# Mutations in an 88-residue minibinder against 13461_t:CDS:1

The target is 13461_t:CDS:1, a protein from Funneliformis; the sequence shown may be one domain of it.

Target sequence: MARRQDIQYILTNIDIDAVQNLPFNNDAQSVAAFARNRRIQRIITGRSLMERNVKREVTRILRSQNRYLTSIITLRLWRNCPNLRRQEFIRLAHAANSINRAMLPPRTMGFGNLMVSINIPQETRTEFESNLFHGVEF

Starting binder, the first template: SEEEEKANLELLENLSFKEQLRLIVMAIKDNDAKMLLLVISYIAEKEDGEIREFFEKVRKKLKSKKTDKEIIAVGREAMKEFYKKFLQ

This is the structural model for those sequences.
């Protein structure tokens, strides 16, 4: 690594419009199909869709990949994303999950068992906990 | 690798405590025992008070285990305890 990875350097050089772009032209069928083809068995979240955009940008800026750095940059950019745009990502994710859930056998619809490794009840979550543990259910 | 560990330590220096907890959760999910131990050790060294005491205890438990699977299991239970005690 020729230079120190610097979160501020990445945030300064990142293209915010690229990050906030809804993937696959906001087409839930395409998002759902992409997740199935990538062997993704976890719930798709709005933030995870933005993370795909962030990964491309971080890779472009640094010419390398670091999944932990990408996750942190995504978290910071997600928090600062306008609420209307966040809701668009969330709605796209929900639509894609509904498509994929309709294809699953009933037993796999018991997501609680798939997510017990860090089992935080959703109704007891604060805003802090929701931002921290949102990706765990992935 | 030593270069990857150095890069991850530099990352941790630039993260808030909440972001460091995010990395712990991510390492557990990904079964990355090396990263899990790295972040917990960092928190145990840099924090004070109840947070330091908690993570020093966790670090000791993690270091007593011989397999990655055991290390991840300890980390998972530790984060459940952390949530219960500090985040409710």
């Amino acid at each position: 690594m020729a230079r120190r990875q610097d979160i501020q350097y990445i945030l300064t050089n990142i293209d915010i419009d690229a990050v906030q772009n809804l993937p696959f032209n906001n087409d839930a069928q395409s998002v759902a199909a992409f997740a199935r083809n990538r062997r993704i068995q976890r719930i798709i979240t709005g933030r995870s869709l933005m993370e795909r955009n962030v990964k491309r940008e971080v890779t472009r800026i640094l010419r390398s990949q670091n999944r932990y750095l990408t996750s942190i940059i995504t978290l910071r950019l997600w928090r600062n994303c306008p609420n209307l745009r966040r809701q668009e990502f969330i709605r796209l994710a929900h639509a894609a999950n509904s498509i994929n859930r309709a294809m699953l056998p009933p037993r796999t619809m018991g997501f609680g068992n798939l997510m017990v490794s860090i089992n935080i009840p959703q109704e007891t979550r604060t805003e802090f906990e929701s931002n921290l543990f949102h990706g765990v259910e992935f | 690798s030593e270069e990857e560990e150095k890069a991850n330590l530099e990352l941790l220096e630039n993260l808030s405590f909440k972001e460091q907890l995010r990395l712990i959760v991510m390492a557990i999910k990904d079964n990355d025992a090396k990263m899990l131990l790295l972040v917990i050790s960092y928190i145990a060294e840099k924090e004070d008070g109840e947070i330091r005491e908690f993570f020093e205890k966790v670090r000791k438990k993690l270091k007593s285990k011989k397999t990655d699977k055991e290390i991840i299991a300890v980390g998972r239970e530790a984060m459940k305890e952390f949530y219960k005690k500090f985040l409710q």

All structures and all effects on binding reported here are computed, judged from how a structure prediction model rates the interface; none is measured.

## 1. A7->V and L11->V

This mutant changes two positions in the binder's helix 1. Its predicted binding is far weaker, so the template stays. In the template, L11 sits against target residues I7 and L69, while A7 has no lasting contact. The mutant yields no dependable pose. Valine is shorter than leucine, so V11 probably fills the I7/L69 contact less well, but A7->V may share the blame.

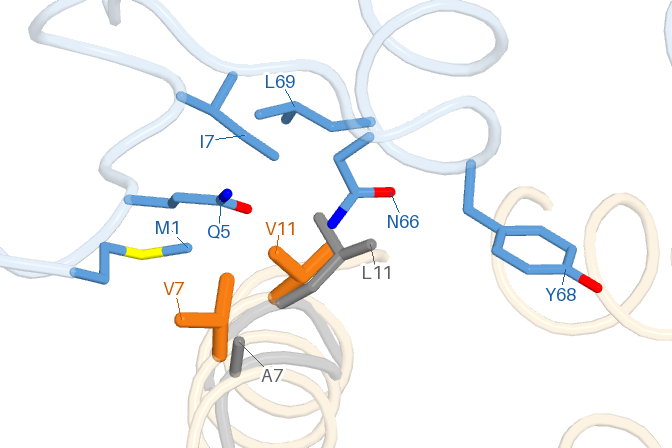
Close-up of L11->V and A7->V laid onto the template's pose, with the old side chains gray, the new ones orange and target residues such as I7, N66, Y68 and L69 blue. Dashes in these pictures mark polar contacts in a single prediction; the description keeps to bonds found in a majority of the models.

## 2. E10->Y and S16->V

One mutation is in helix 1 and the other in the loop after it. Together they are predicted to be severely damaging, and the template is kept. Neither E10 nor S16 holds a steady target contact in the template, and the mutant's own pose is unreliable. The contacts therefore do not explain the result.

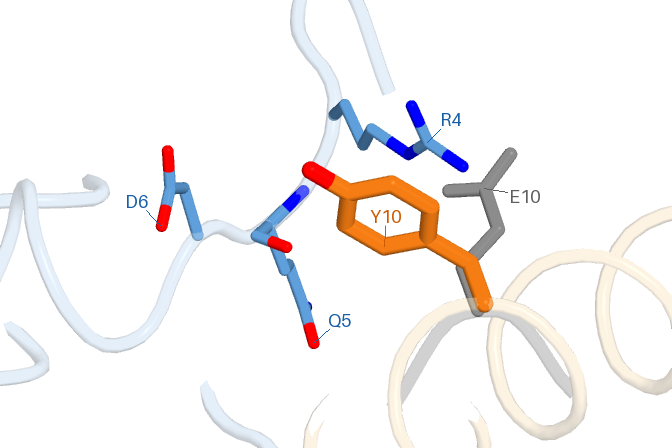
Close-up of E10->Y laid onto the template's pose, with target residues R4, Q5 and D6.

## 3. L21->A and M26->Y

Both positions lie in helix 2. Predicted affinity falls steeply, and the template does not change. M26 lies against target residues R67, Y68 and S71, and L21 grazes L132. No pose of the mutant can be trusted. Alanine gives up most of leucine's nonpolar bulk, which may cost the L132 contact; the share due to M26->Y is unknown.

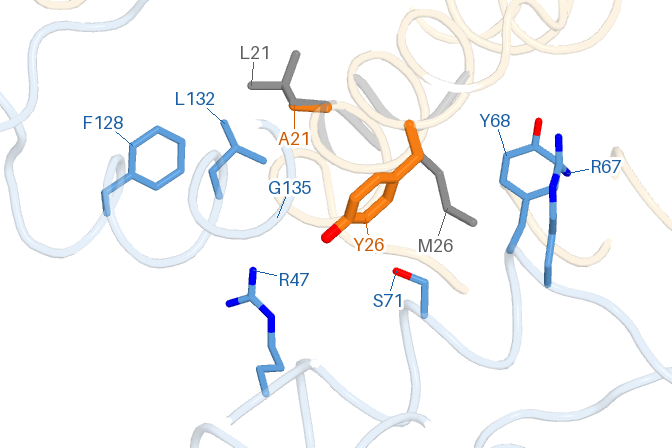
Close-up of M26->Y and L21->A laid onto the template's pose, with target residues including R67, Y68, S71 and L132.

## 4. A27->Y and K80->W

This mutant places one aromatic residue in helix 2 and another in helix 5. It underperforms the template in silico by a wide margin and is dropped. A27 only brushes target Y68, and K80 has no steady contact. The mutant lacks a credible pose. Tyrosine is much larger than alanine, so crowding near Y68 is possible, but the contacts do not establish it.

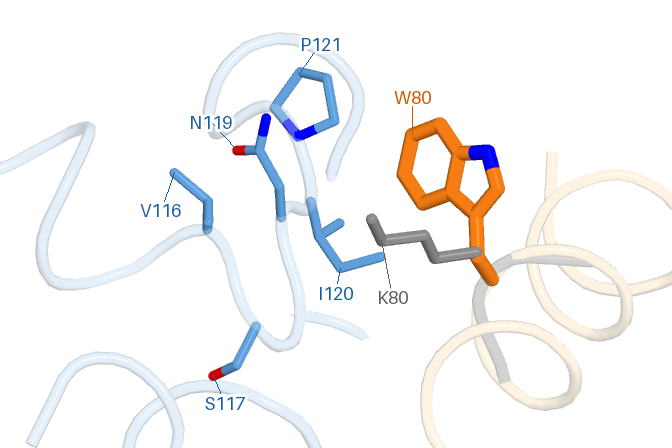
Close-up of K80->W laid onto the template's pose, with target residues V116, S117, N119, I120 and P121.

## 5. S16->Y and L87->F

Here the loop after helix 1 and the end of helix 5 both gain an aromatic ring. The predicted effect is strongly negative, leaving the template in place. Neither original residue has a stable target contact, and the new side chains cannot be placed with confidence. Nothing in the contacts accounts for the drop.

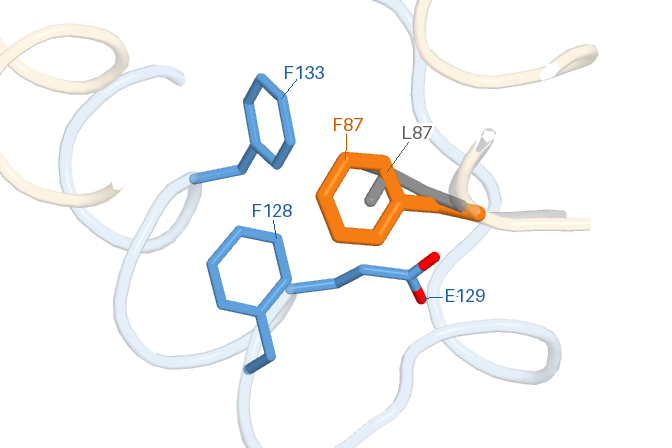
Close-up of L87->F laid onto the template's pose, with target residues F128, E129 and F133.

## 6. N8->L and E10->W

Both mutations are in helix 1. Predicted binding is much weaker, and the template carries over. N8 lightly touches target N66, whereas E10 has no steady contact. The mutant's interface is not resolved reliably. Leucine's nonpolar side chain is probably a poor match for the polar N66, although E10->W could also contribute.

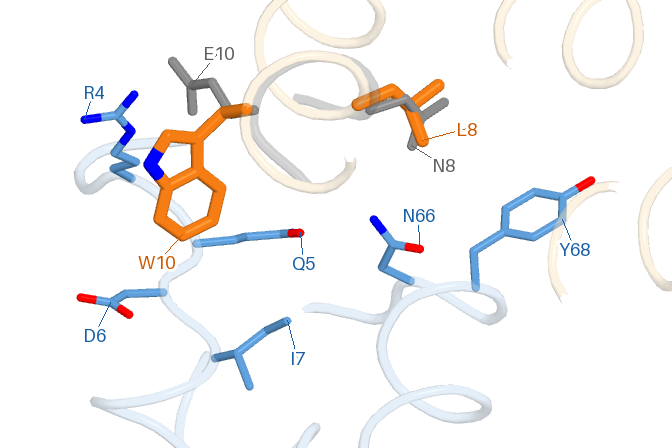
Close-up of E10->W and N8->L laid onto the template's pose, with target residues including R4, D6, N66 and Y68.

## 7. E10->V and M26->V

The mutant combines a helix 1 change with one in helix 2. It is predicted to be highly damaging, so the template is retained. M26 contacts target R67, Y68 and S71; E10 has no lasting contact. Valine is nonpolar like methionine, but shorter. With no reliable mutant pose, the contacts cannot show which mutation matters.

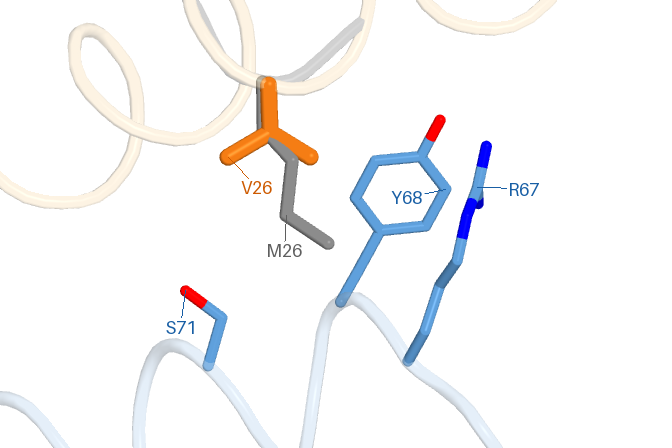
Close-up of M26->V laid onto the template's pose, with target residues R67, Y68 and S71.

## 8. L15->K and L87->S

These mutations affect the loop after helix 1 and the end of helix 5. Predicted affinity drops sharply; the template stands. L15 rests against target I72, while L87 has no steady contact. The mutant has no convincing pose. A charged lysine is likely a poor replacement for leucine beside nonpolar I72, though L87->S is not ruled out.

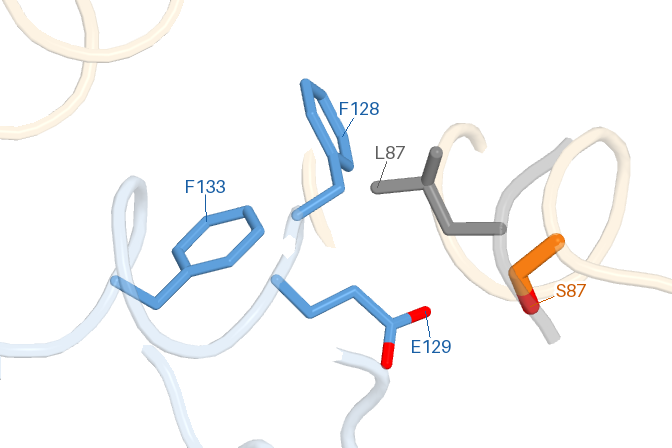
Close-up of L87->S laid onto the template's pose, with target residues F128, E129 and F133.

## 9. A7->L and N8->Q

Two neighbors in helix 1 change together. The mutant is predicted to bind less well, and it is not carried forward. A7 has no steady contact, and N8 just reaches target N66. Glutamine stays polar but is longer than asparagine, so the fit to N66 may suffer. The pose is too uncertain to confirm this or to separate the two mutations.

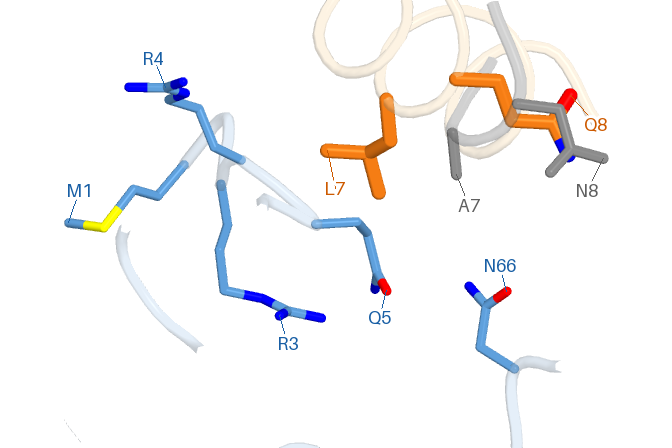
Close-up of A7->L and N8->Q, with target residues M1, R3, R4, Q5 and N66.

## 10. D32->Y and L87->K

One mutation is in the loop after helix 2, the other in helix 5. The predicted effect is negative, and the template remains. D32 forms a salt bridge with target R67 and a hydrogen bond to Y68; Y32 only stacks against Y68. K87 comes just within reach of E129. Nearby, binder D30 gains a hydrogen bond to Y68 but leaves R67. Losing the negative charge opposite R67 probably outweighs the aromatic contact.

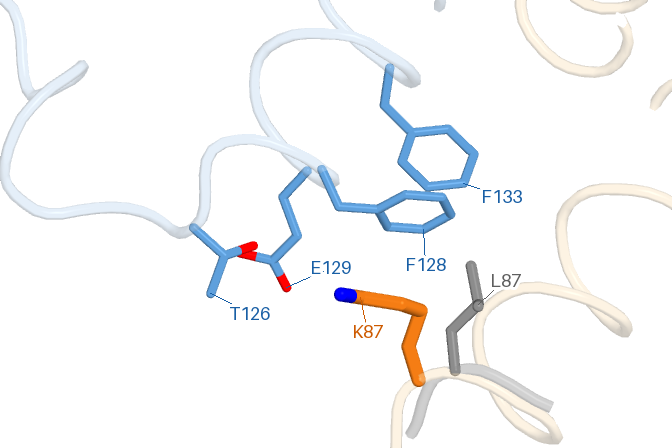
Close-up of L87->K, with target residues T126, F128, E129 and F133.

## 11. K29->N and M35->F

These mutations sit in helix 2 and helix 3. The mutant outperforms the template in silico and becomes the new template. K29 places a positive charge near target R42; N29 makes no steady contact but removes that charge. F35 keeps the contact with Y68 that M35 made, now ring to ring, while D30 no longer lies against R67. Relief of repulsion at R42 may help, but the two mutations are not separated.

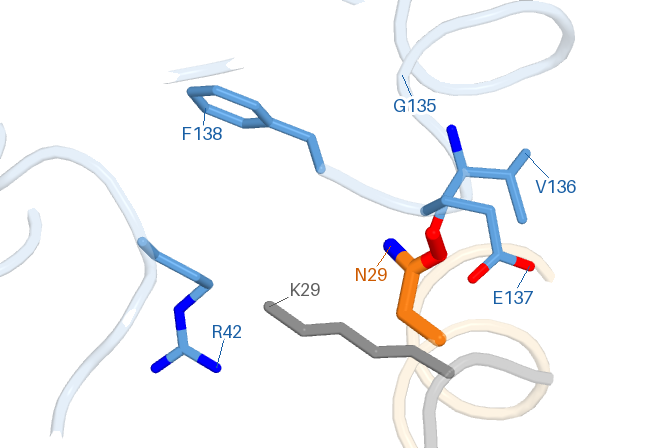
Close-up of K29->N, with target residues R42, G135, V136, E137 and F138.

## 12. L15->F and I28->V

This mutant alters the loop after helix 1 and a helix 2 position without target contact. Predicted binding is far weaker, so the template is unchanged. F15 touches target I7 as well as I72, and V28 remains contact-free. The pose shifts: D30 reaches R67 and L87 reaches F128, but L11 leaves Y68. Phenylalanine's extra bulk may disturb the fit, yet the contacts do not explain so large a loss.

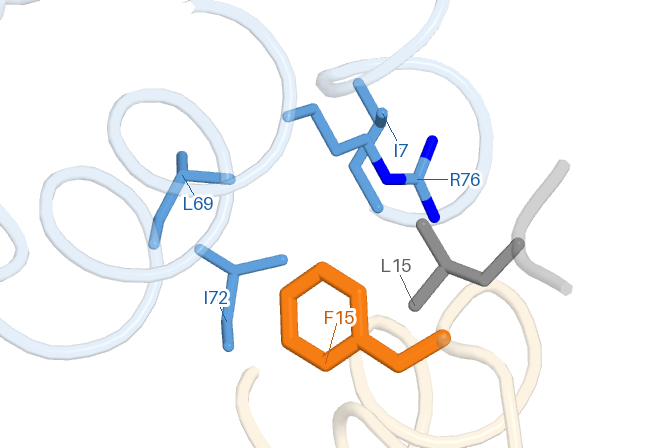
Close-up of L15->F, with target residues I7, L69, I72 and R76.

## 13. A7->E and R22->F

The changes fall in helix 1 and helix 2. The predicted effect is positive, and this mutant is the next template. R22 lies against target L75 but also near the like-charged R47. F22 covers R47, S71 and L75. Residue 7 moves its contact from Q5 to M1, and binder M79 loses L132. Replacing a repelled charge with a broad nonpolar ring plausibly helps, though A7->E may contribute.

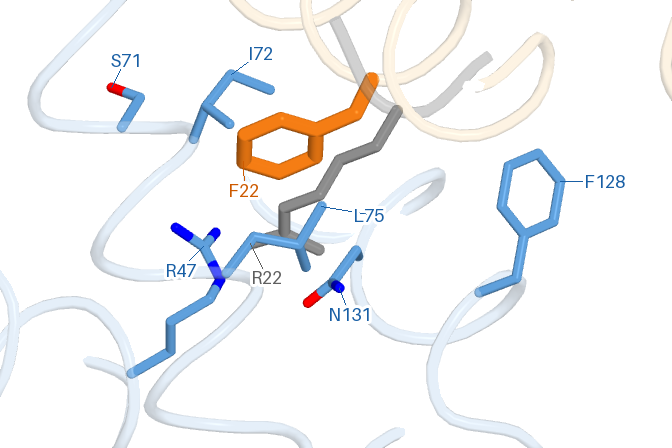
Close-up of R22->F, with target residues including R47, S71, L75 and N131.

## 14. K18->D and V25->I

Both mutations are in helix 2. The pair is predicted to be advantageous and passes into the template. K18 has no steady contact, whereas D18 forms a salt bridge with target R79. V25 barely meets L132, while the larger I25 lies against F128 and F138. An added charge pair and more nonpolar contact both suit these neighbors, but their separate shares are unknown.

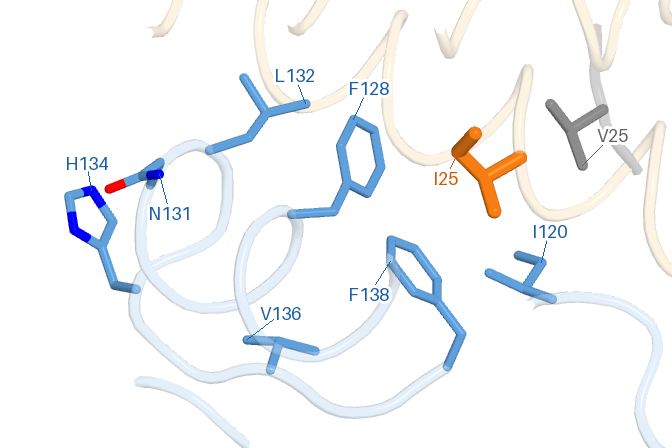
Close-up of V25->I, with target residues including F128, L132, V136 and F138.

## 15. F35->Q and Y83->L

This mutant changes helix 3 and helix 5. Predicted affinity falls, and the template is kept. Q35 still touches target Y68. Y83 hydrogen-bonds to E127 and N131 and also covers F128; L83 has no steady contact at all. I25 gains F133. Leucine's side chain cannot hydrogen-bond, so the loss at position 83 is the likelier cause, though F35->Q may add to it.

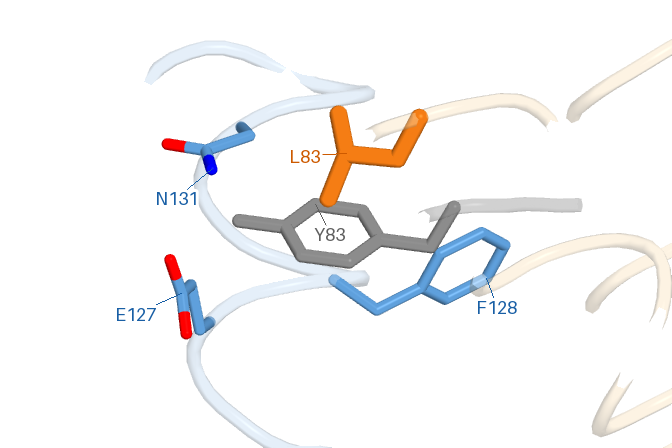
Close-up of Y83->L, with target residues E127, F128 and N131.

## 16. E7->Q and L23->R

Here a helix 1 residue loses its negative charge and a helix 2 residue gains a positive one. The mutant is predicted to bind far less well, and the template persists. E7 skims target M1 and N66; L23 sits against Y68 and I72. The mutant gives no dependable pose. A charged arginine probably suits the nonpolar I72 contact poorly, but E7->Q remains a possible contributor.

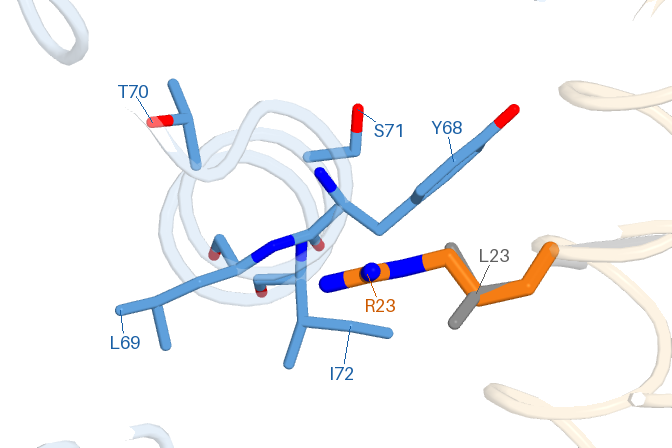
Close-up of L23->R laid onto the template's pose, with target residues Y68, L69, T70, S71 and I72.

## 17. F22->E and F35->M

These mutations are in helix 2 and helix 3. The mutant underperforms in silico, leaving the template as it was. E22 gains a salt bridge with target R47 and touches L75 and F128, but gives up S71, F133 and F138. M35 retains Y68. The pose also shifts, and I25 exchanges F138 for N131. The new charge pair probably does not repay the lost aromatic contact, although F35->M may matter too.

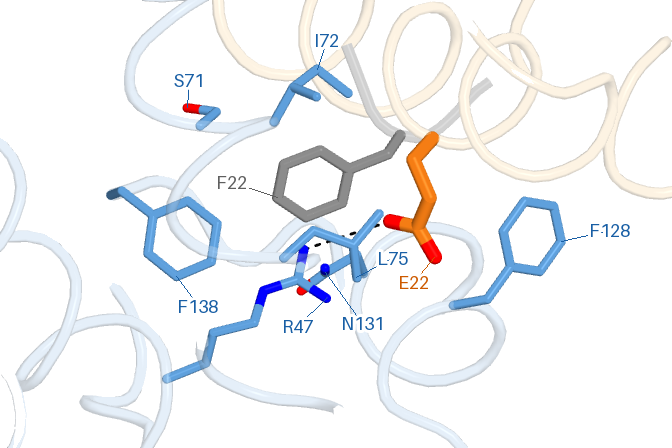
Close-up of F22->E, with target residues including R47, S71, L75, F133's neighbor N131 and F138.

## 18. I24->A and M26->V

Both mutations lie in helix 2. They are predicted to be tolerated: binding is about the same, and the template is not replaced. I24 and A24 both lack steady target contacts. M26 makes only light contacts in this template, and V26 settles on Y68. I25 gains F133 and A27 gains Y68. These small nonpolar gains may offset the lost side-chain bulk.

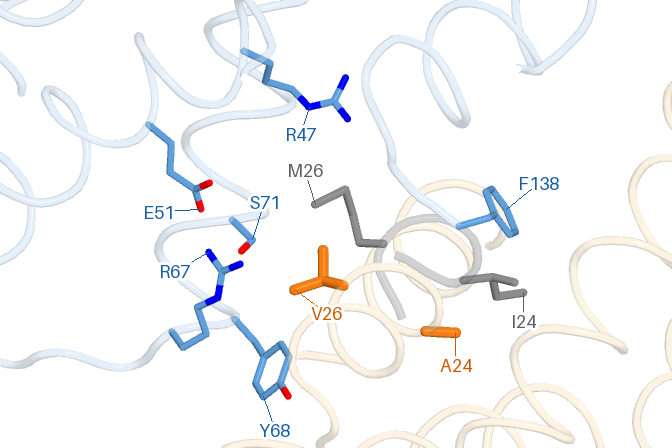
Close-up of M26->V and I24->A, with target residues including R47, E51, Y68, S71 and F138.

## 19. N8->S and L11->T

The last mutant changes two helix 1 positions. Its predicted binding is far weaker, and the template survives. N8 hydrogen-bonds to target N66, and L11 covers I7, Y68 and L69; S8 and T11 keep none of this. The pose shifts, and D30 loses its salt bridge with R42. Threonine is smaller and more polar than leucine, which likely weakens the nonpolar contact, but both mutations remove contacts.

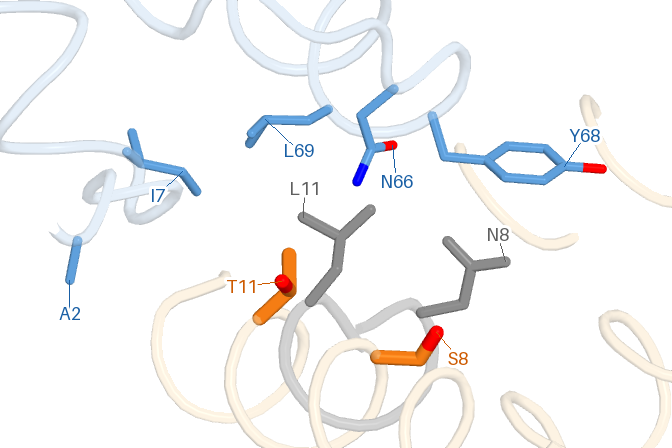
Close-up of L11->T and N8->S, with target residues A2, I7, N66, Y68 and L69.

## Final design

The best design overall is the mutant from section 14. It carries K29->N, M35->F, A7->E, R22->F, K18->D and V25->I, and its predicted binding is far stronger than that of the starting binder.

Final binder: SEEEEKENLELLENLSFDEQLFLIIMAINDNDAKFLLLVISYIAEKEDGEIREFFEKVRKKLKSKKTDKEIIAVGREAMKEFYKKFLQ

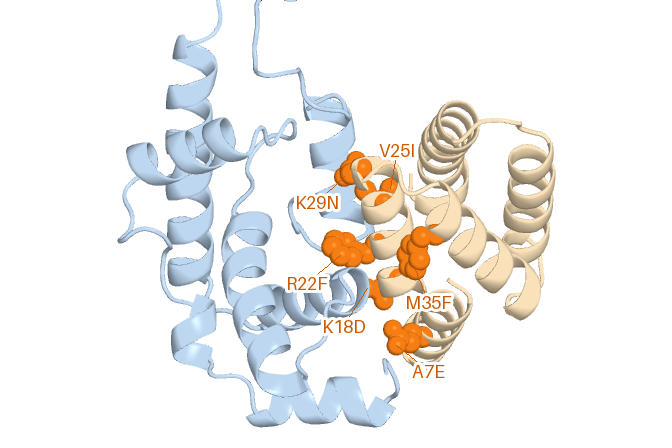
The whole final complex, with the target pale blue, the binder pale orange and the side chains that differ from the start shown as orange spheres.

## What this target wants from a binder

The predictions favor a nonpolar strip along helices 1 and 2. L11, L15 and L23 meet target I7, Y68, L69 and I72, and every mutant that changes one of them is much worse, including the one with phenylalanine at 15. Leucine is the safest choice at all three, though each was changed alongside another residue.

Farther along helix 2, F22 and I25 cover the L75, F128 and F138 region. Phenylalanine at 22 appears in a better mutant and glutamate in a worse one, so broad nonpolar contact seems preferable there even beside R47. Position 26 is less clear: valine appears in one failed mutant and one tolerated mutant.

The target's arginines favor acidic partners: D18 for R79, E19 for R76, and D30 and D32 for R42 and R67. Positive charge near R42 or R47 is best avoided. Polar contacts also matter at N8, which meets N66, and at Y83, which meets E127 and N131; no replacement tried at either position helps. An aromatic residue at 35 suits Y68, but its own effect is never isolated.

Finally, a position without target contact is not free to change. Mutants altering E10 or S16 all fail badly for reasons the contacts do not show, so the predictions favor leaving both alone.